Designing a nanobody against a MaoC family dehydratase

The target is a bacterial MaoC family dehydratase, or possibly one domain of it. Its site is a largely hydrophobic helical surface with neighbouring loops and strands. The binder is a 117-residue nanobody, and both chains are numbered sequentially. All structures and binding effects here are computed, not measured, and may be mistaken.

Target sequence: MVPARQGPLPLLRGARGCRGQEARHRGLRRDGRAEPVSKVAGKTYPQVETRLEADHVRAFAEAIGADPQAGVPPTYAAVYALFSTAVQLYGDEDAAVDFQHLLHSEQEFSWTRHPEVGETVLARGRVEEDVERRNLRFLTYATSVDSGGEPLCSSRMVNVIRG

Starting nanobody: DVQLVESGGGVVQPGGSLRLSCVASGYTGLIVLYGWYRQAPGKEREKVAHIVTGGSPTYADSAKGRFTISRDESKNTVYLQMNSLRPEDTAAYYCRAYDFLESENYWGQGTLVTVSS

The predicted pose of the binder on its target:
Amino acid sequence: MVPARQGPLPLLRGARGCRGQEARHRGLRRDGRAEPVSKVAGKTYPQVETRLEADHVRAFAEAIGADPQAGVPPTYAAVYALFSTAVQLYGDEDAAVDFQHLLHSEQEFSWTRHPEVGETVLARGRVEEDVERRNLRFLTYATSVDSGGEPLCSSRMVNVIRG
Amino acid sequence: DVQLVESGGGVVQPGGSLRLSCVASGYTGLIVLYGWYRQAPGKEREKVAHIVTGGSPTYADSAKGRFTISRDESKNTVYLQMNSLRPEDTAAYYCRAYDFLESENYWGQGTLVTVSS
């Protein structure tokens, strides 16, 4: 039986560390003030409903080597709390996520409770931060999840993308 | 883990068409991106097309207007429809998947496309 886990999912393999060069902004006209360069910083996306279907939970558990009969693995939050709504960010042309140059991705999860098989949850996401430093883009996506109007999970994903 | 198997390559005359398939097996529920790449002898591997979950397909300039990437989710299969083929399209074609869960790229073994008279 896999015990419940709190905190980040395993970190990305195959990503390279940041290669430092100071990020450059192309502002139009300036008088000493920085202008936002992101089209999506602060943007929210429509909420997404996910039902934790028994066969989908089982398939996920098998894929991660957890007992498929032990209910919802805590890492299944990657599905219902993050990926369910993050696809809206990935498909957003204004976000222009460049996967060819994705260097690093980190994910964190926090629960007040874990959902059960058969439960329906609602996730909503917001671009918390989208900044460029030294030819690197740091794109932070934060989500909140509730069921029946009660909060149960939140997540935060940081993507580091080379420009 | 995800495994990718390409098929559909072969020999075709210039102007002909081929449809490549890439069957994904394993847990694919968190694949963010599928792509087709190619590598001609003596050249570096290059992007041909990407399809991002929730997004529109994108293409390399050399593929635009002639090639179409698509998915059939019910079969866990990604296709590359190649029309108006030219001798310079001769290459080994590789399928790629980026897995959100493990943050890893997976590659197929490739399928050979030869365009010649």

Initially, the binder's CDR1 runs from target A63 past F83 to F99, CDR2 meets V87 and Y90, and CDR3 reaches L82, F83 and L102. Each trial edits the template, meaning the best design so far. Edits always name binder residues.

Trial 1 makes Y98E and F100V in CDR3 and comes out far behind in the prediction. Y98 lay against target L102, and F100 among target L82, F83, Y90, Q107 and M157. The variant cannot be placed reliably, perhaps because a charge and a short side chain replace rings on a greasy surface.

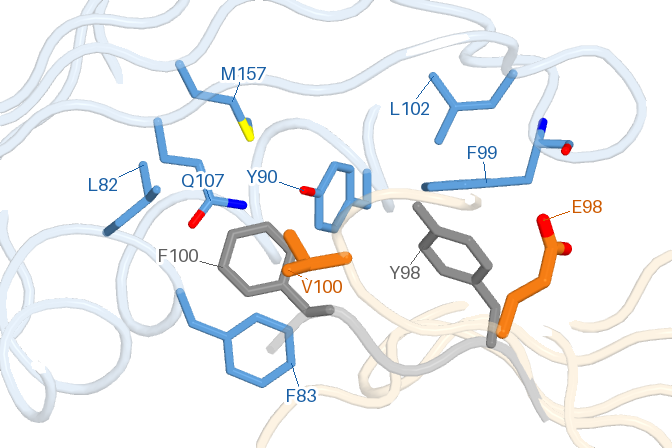
F100V and Y98E on the earlier pose near target F83, Y90 and L102, with old side chains gray, new ones orange and target residues blue. Here and below, any dashes link polar atoms that lie close in one sampled model; the description keeps to bonds found in a majority of the models.

Trial 2 combines V52I and G55V in CDR2 with E104T in CDR3, and is expected to reduce affinity greatly. V52 touched target Y90, G55 grazed G91, and E104 had no stable partner. No dependable pose emerges, and crowding at CDR2 is one possible cause.

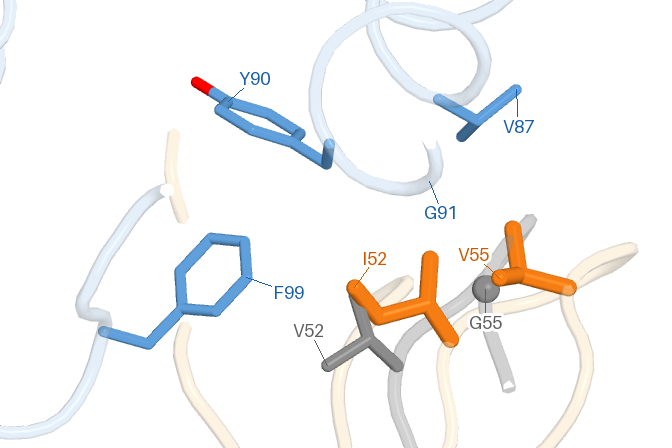
V52I and G55V beside target V87, Y90 and G91.

With V32I and L33E in CDR1 and Y98W in CDR3, trial 3 comes out ahead in the prediction. The binder shifts, and residue 32 trades target F99 for F83 and V87 while keeping Y90. E33 still meets F99, and W98 extends from L102 to F99 and S105. Larger hydrophobic side chains plausibly cover the site better, though no edit is isolated. All three enter the template.

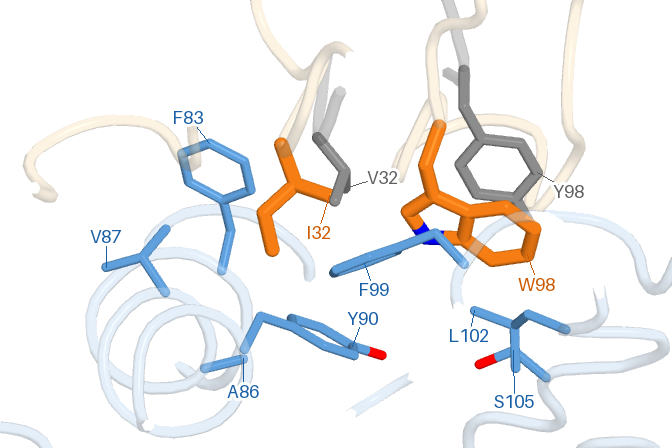
Y98W and V32I among target F83, V87, F99 and L102.

Trial 4, with V52H, E102Q and N105W, falls far behind in the prediction. V52 nestled against target Y90, G91 and F99, whereas histidine only skims Y90 in a shifted pose. In CDR3, Q102 loses a salt bridge and hydrogen bond to target R5, and W105 touches F99 without asparagine's hydrogen bond to its backbone. Any of these losses could matter.

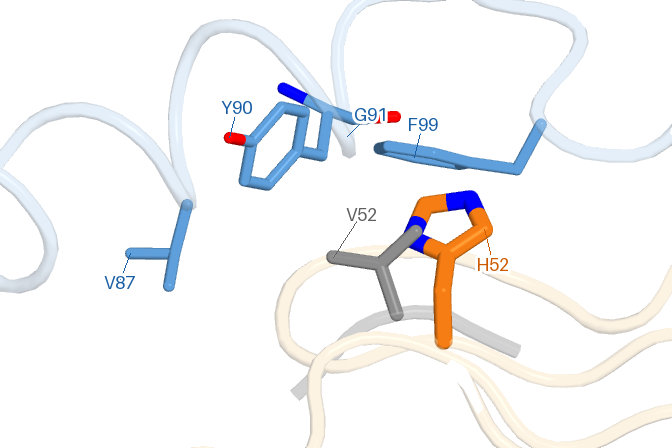
V52H near target Y90, G91 and F99.

I32F and E33Y, in trial 5, are expected to reduce affinity sharply. F32 keeps target F83 and V87 but loses Y90, while Y33 still meets F99. The binder moves and its N105 loses the bond to F99, suggesting that the rings fit poorly here together.

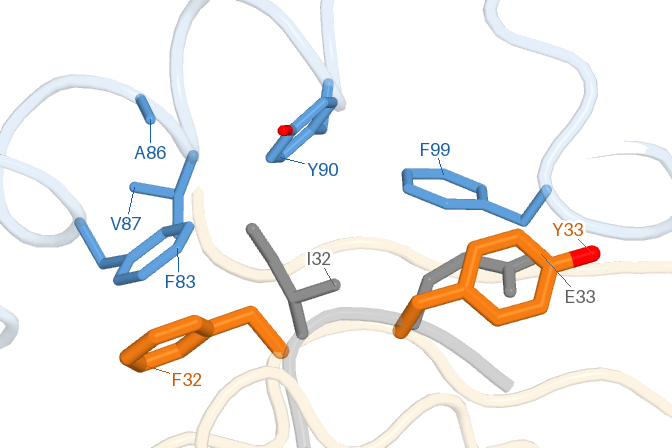
I32F and E33Y near target F83, V87, Y90 and F99.

Trial 6 pairs Y27F in CDR1 with V52T and comes out behind in the prediction. F27 lets go of target A63, and T52 only brushes Y90, G91 and F99. Threonine resembles valine in shape but swaps a methyl for a hydroxyl, which may suit this nonpolar patch less well.

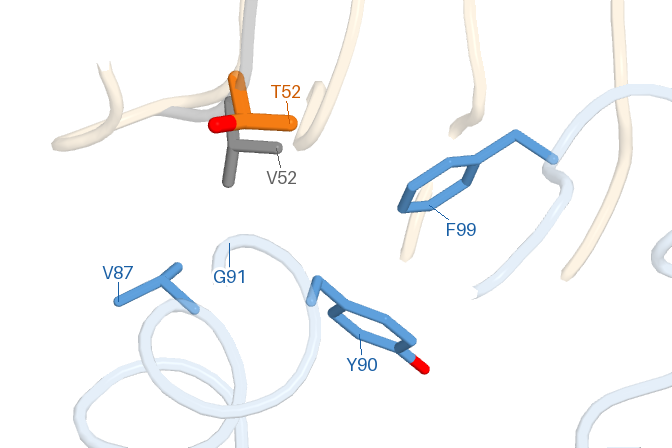
V52T beside target Y90, G91 and F99.

In trial 7, Y27N and G29P in CDR1 are expected to enhance affinity. N27 keeps tyrosine's contact with target A63 and adds a hydrogen bond to its backbone. G29 only grazed F83, whereas P29 rests on A63 and may stiffen the loop. Binder F100 also gains target A86 and Q107. Both edits carry forward.

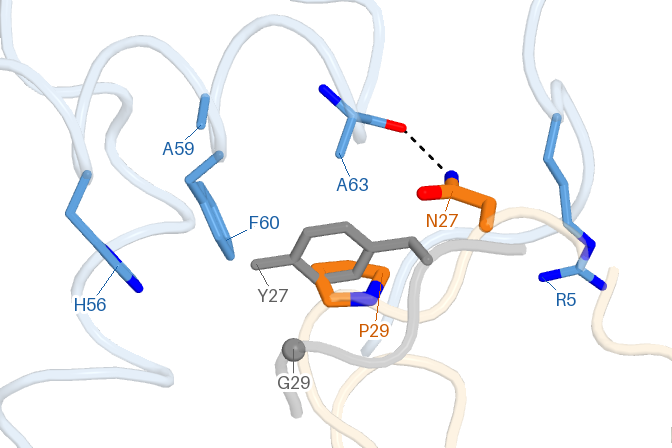
Y27N and G29P near target A59, F60 and A63.

Trial 8 makes V52D and T53A, and predicted affinity drops steeply. V52 sat against target V87, Y90, G91 and F99, and T53 against F83. The variant has no reliable placement, possibly because burying aspartate among hydrophobic residues is costly.

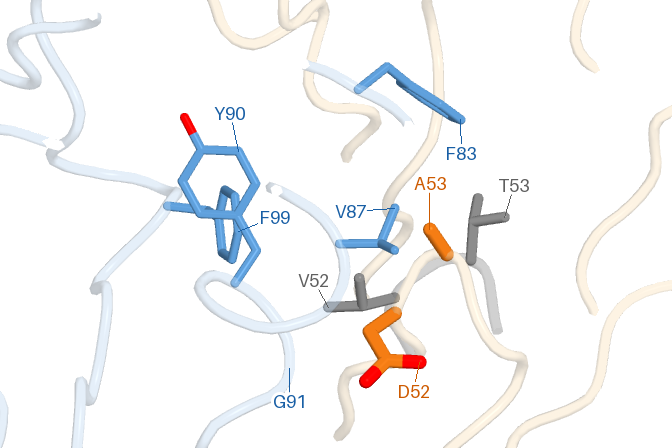
V52D and T53A on the earlier pose near target F83, V87 and Y90.

V52A with E102S puts trial 9 far behind in the prediction. Of valine's partners, alanine keeps only target Y90, and the pose shifts. S102 has no steady contact, but E102 was by now only skimming target P10, so lost packing at 52 seems the likelier cause.

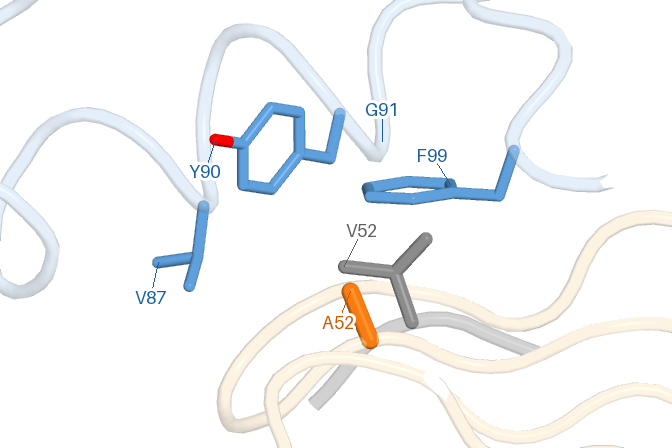
V52A near target V87, Y90 and F99.

Trial 10 introduces I31L in CDR1 and N105D, and a large reduction in affinity is expected. I31 hardly reached target F83, while N105 hydrogen-bonded to the backbone of F99. No trustworthy pose results. Aspartate lacks asparagine's side-chain hydrogen bond donor, which could explain it.

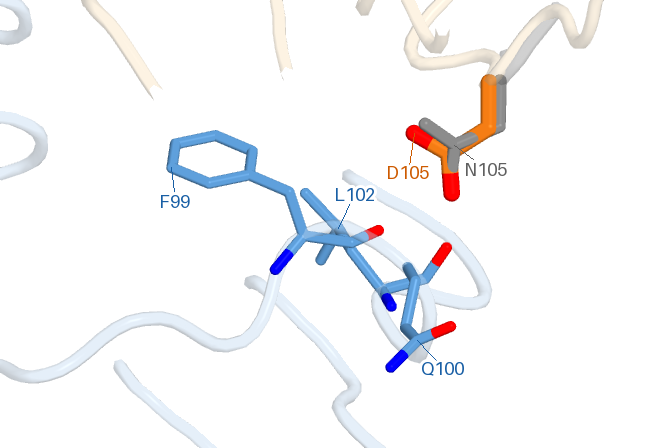
N105D on the earlier pose beside target F99, Q100 and L102.

With L30W in CDR1 and N105L, trial 11 lands far behind in the prediction, and its pose is uncertain. L30 fitted among target F60, A78, V79 and F83, where tryptophan may be too bulky. Leucine at 105 also cannot make the side-chain hydrogen bond to F99.

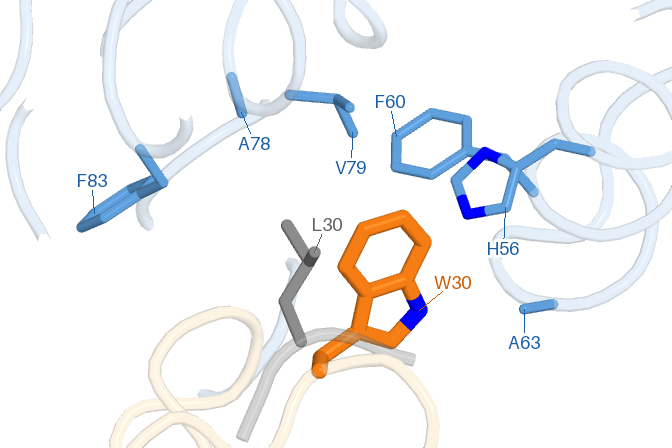
L30W among target F60, A78, V79 and F83.

Trial 12 makes T53Y and F100L and comes out ahead in the prediction. Y53 keeps target F83 and adds V87. L100 retains L82, F83 and its backbone hydrogen bond to Q107, but gives up packing with A86, Y90, Q107 and M157. As the pose shifts, binder S103 gains a hydrogen bond to Q107 and P29 leaves A63. The new contacts may outweigh those lost, and both edits join the template.

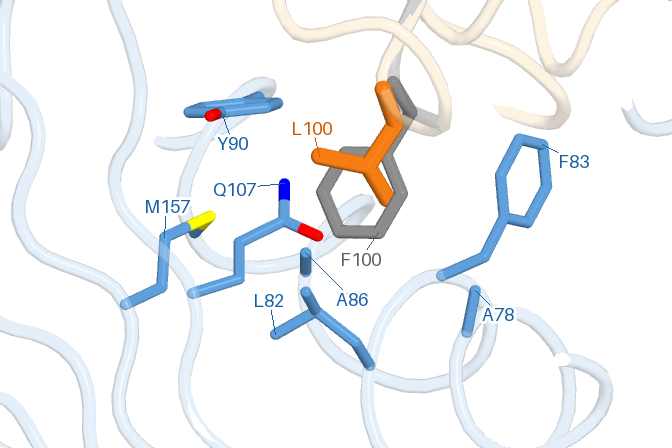
F100L near target L82, F83, Q107 and M157.

L30V and I31L, in trial 13, are expected to reduce affinity greatly. L30 reached target V2, A78, V79 and F83, while I31 was peripheral. The variant finds no convincing pose. Valine may be too short, although I31L also featured in trial 10 and could contribute.

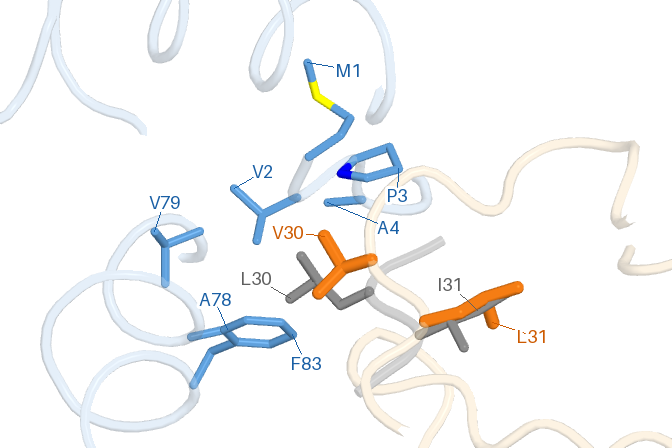
L30V and I31L on the earlier pose near target V2, V79 and F83.

Trial 14 combines L30A, I31H and the CDR3 edit L101E, and finishes far behind in the prediction. Its placement is again unreliable. Alanine removes most of the side chain that met target V79 and F83, and glutamate brings charge where L101 grazed target L9 and A78. Either could be unfavorable.

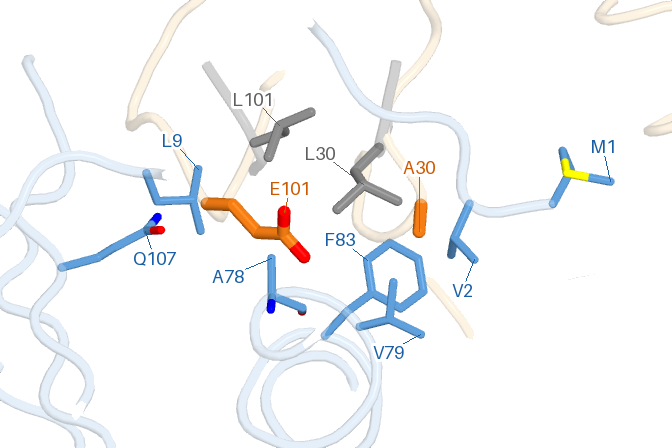
L101E and L30A on the earlier pose near target L9, A78 and V79.

For trial 15, P29K, Y53A and L100H bring a large predicted loss of affinity. P29 only brushed target P3, but Y53 covered F83 and V87, and L100 met L82 and F83. With no dependable pose, we can only infer that stripping one side chain and making another polar weakens the hydrophobic core.

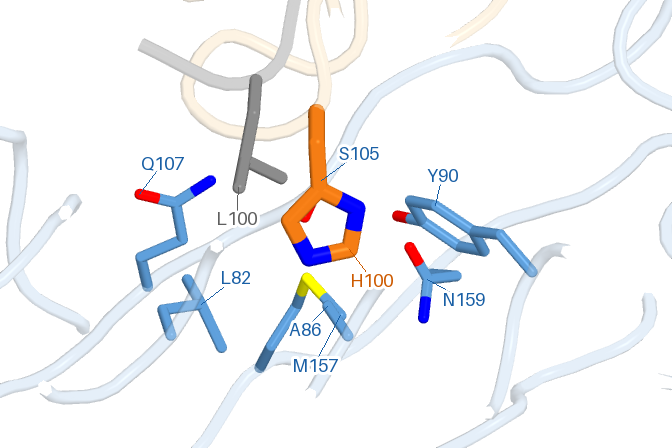
L100H on the earlier pose near target L82, Y90 and Q107.

Trial 16, with T28S in CDR1 and L100W, comes out far behind in the prediction. Residue 28 remains marginal near target A63. W100 keeps F83 but moves to F60 and A78, losing L82 and the backbone bond to Q107. Binder L30 and Y53 lose contacts too, suggesting that the large ring displaces the nanobody.

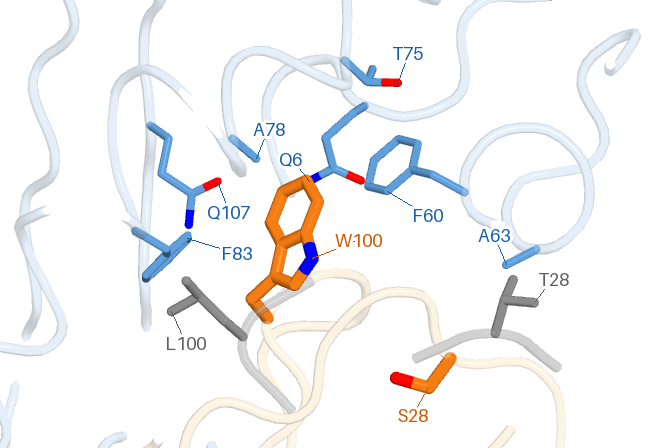
L100W and T28S near target F60, A63, A78 and F83.

In trial 17, E33M, W98Y and L100F are expected to reduce affinity substantially. M33 still meets target F99, and F100 recovers its broader contacts, but the pose shifts. W98 hydrogen-bonded to target Y90 and spanned Y90, F99, L102, H104 and S105, whereas Y98 holds only L102. This points to tryptophan's importance without isolating it.

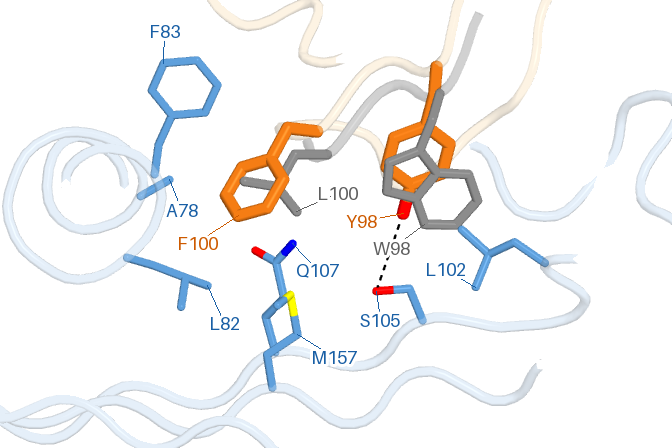
L100F and W98Y near target L82, F83, L102 and S105.

The best design is the template from trial 12, carrying Y27N, G29P, V32I, L33E, T53Y, Y98W and F100L. It comes out far ahead of the start in the prediction, with a confidently modelled interface.

Final nanobody: DVQLVESGGGVVQPGGSLRLSCVASGNTPLIIEYGWYRQAPGKEREKVAHIVYGGSPTYADSAKGRFTISRDESKNTVYLQMNSLRPEDTAAYYCRAWDLLESENYWGQGTLVTVSS

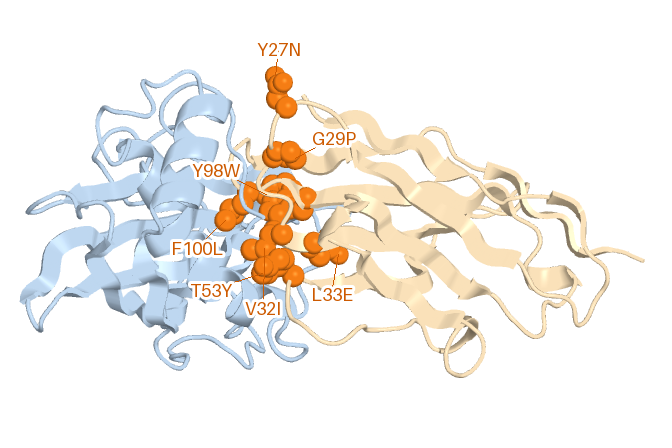
The final complex, with the target pale blue, the binder pale orange and side chains that differ from the start as orange spheres.

The predictions favor hydrophobic side chains of well-matched size along the target helix from A78 to G91. On the binder, that means leucine at 30, isoleucine at 32, valine at 52, tyrosine at 53 and leucine at 100, where phenylalanine also fits. Tryptophan at 98 links target Y90 to the F99 loop and adjoining strand. Small polar residues supply hydrogen bonds, from S103 to target S105 and Q107, and from N105 to the backbone of F99 and L102. N27 and P29 arrive with a predicted gain but are not among the main final contacts.

The predictions argue against replacing binder L30, V52 or N105, against charge at 98, and against valine, histidine or tryptophan at 100. Because every trial combines edits, these preferences remain inferences.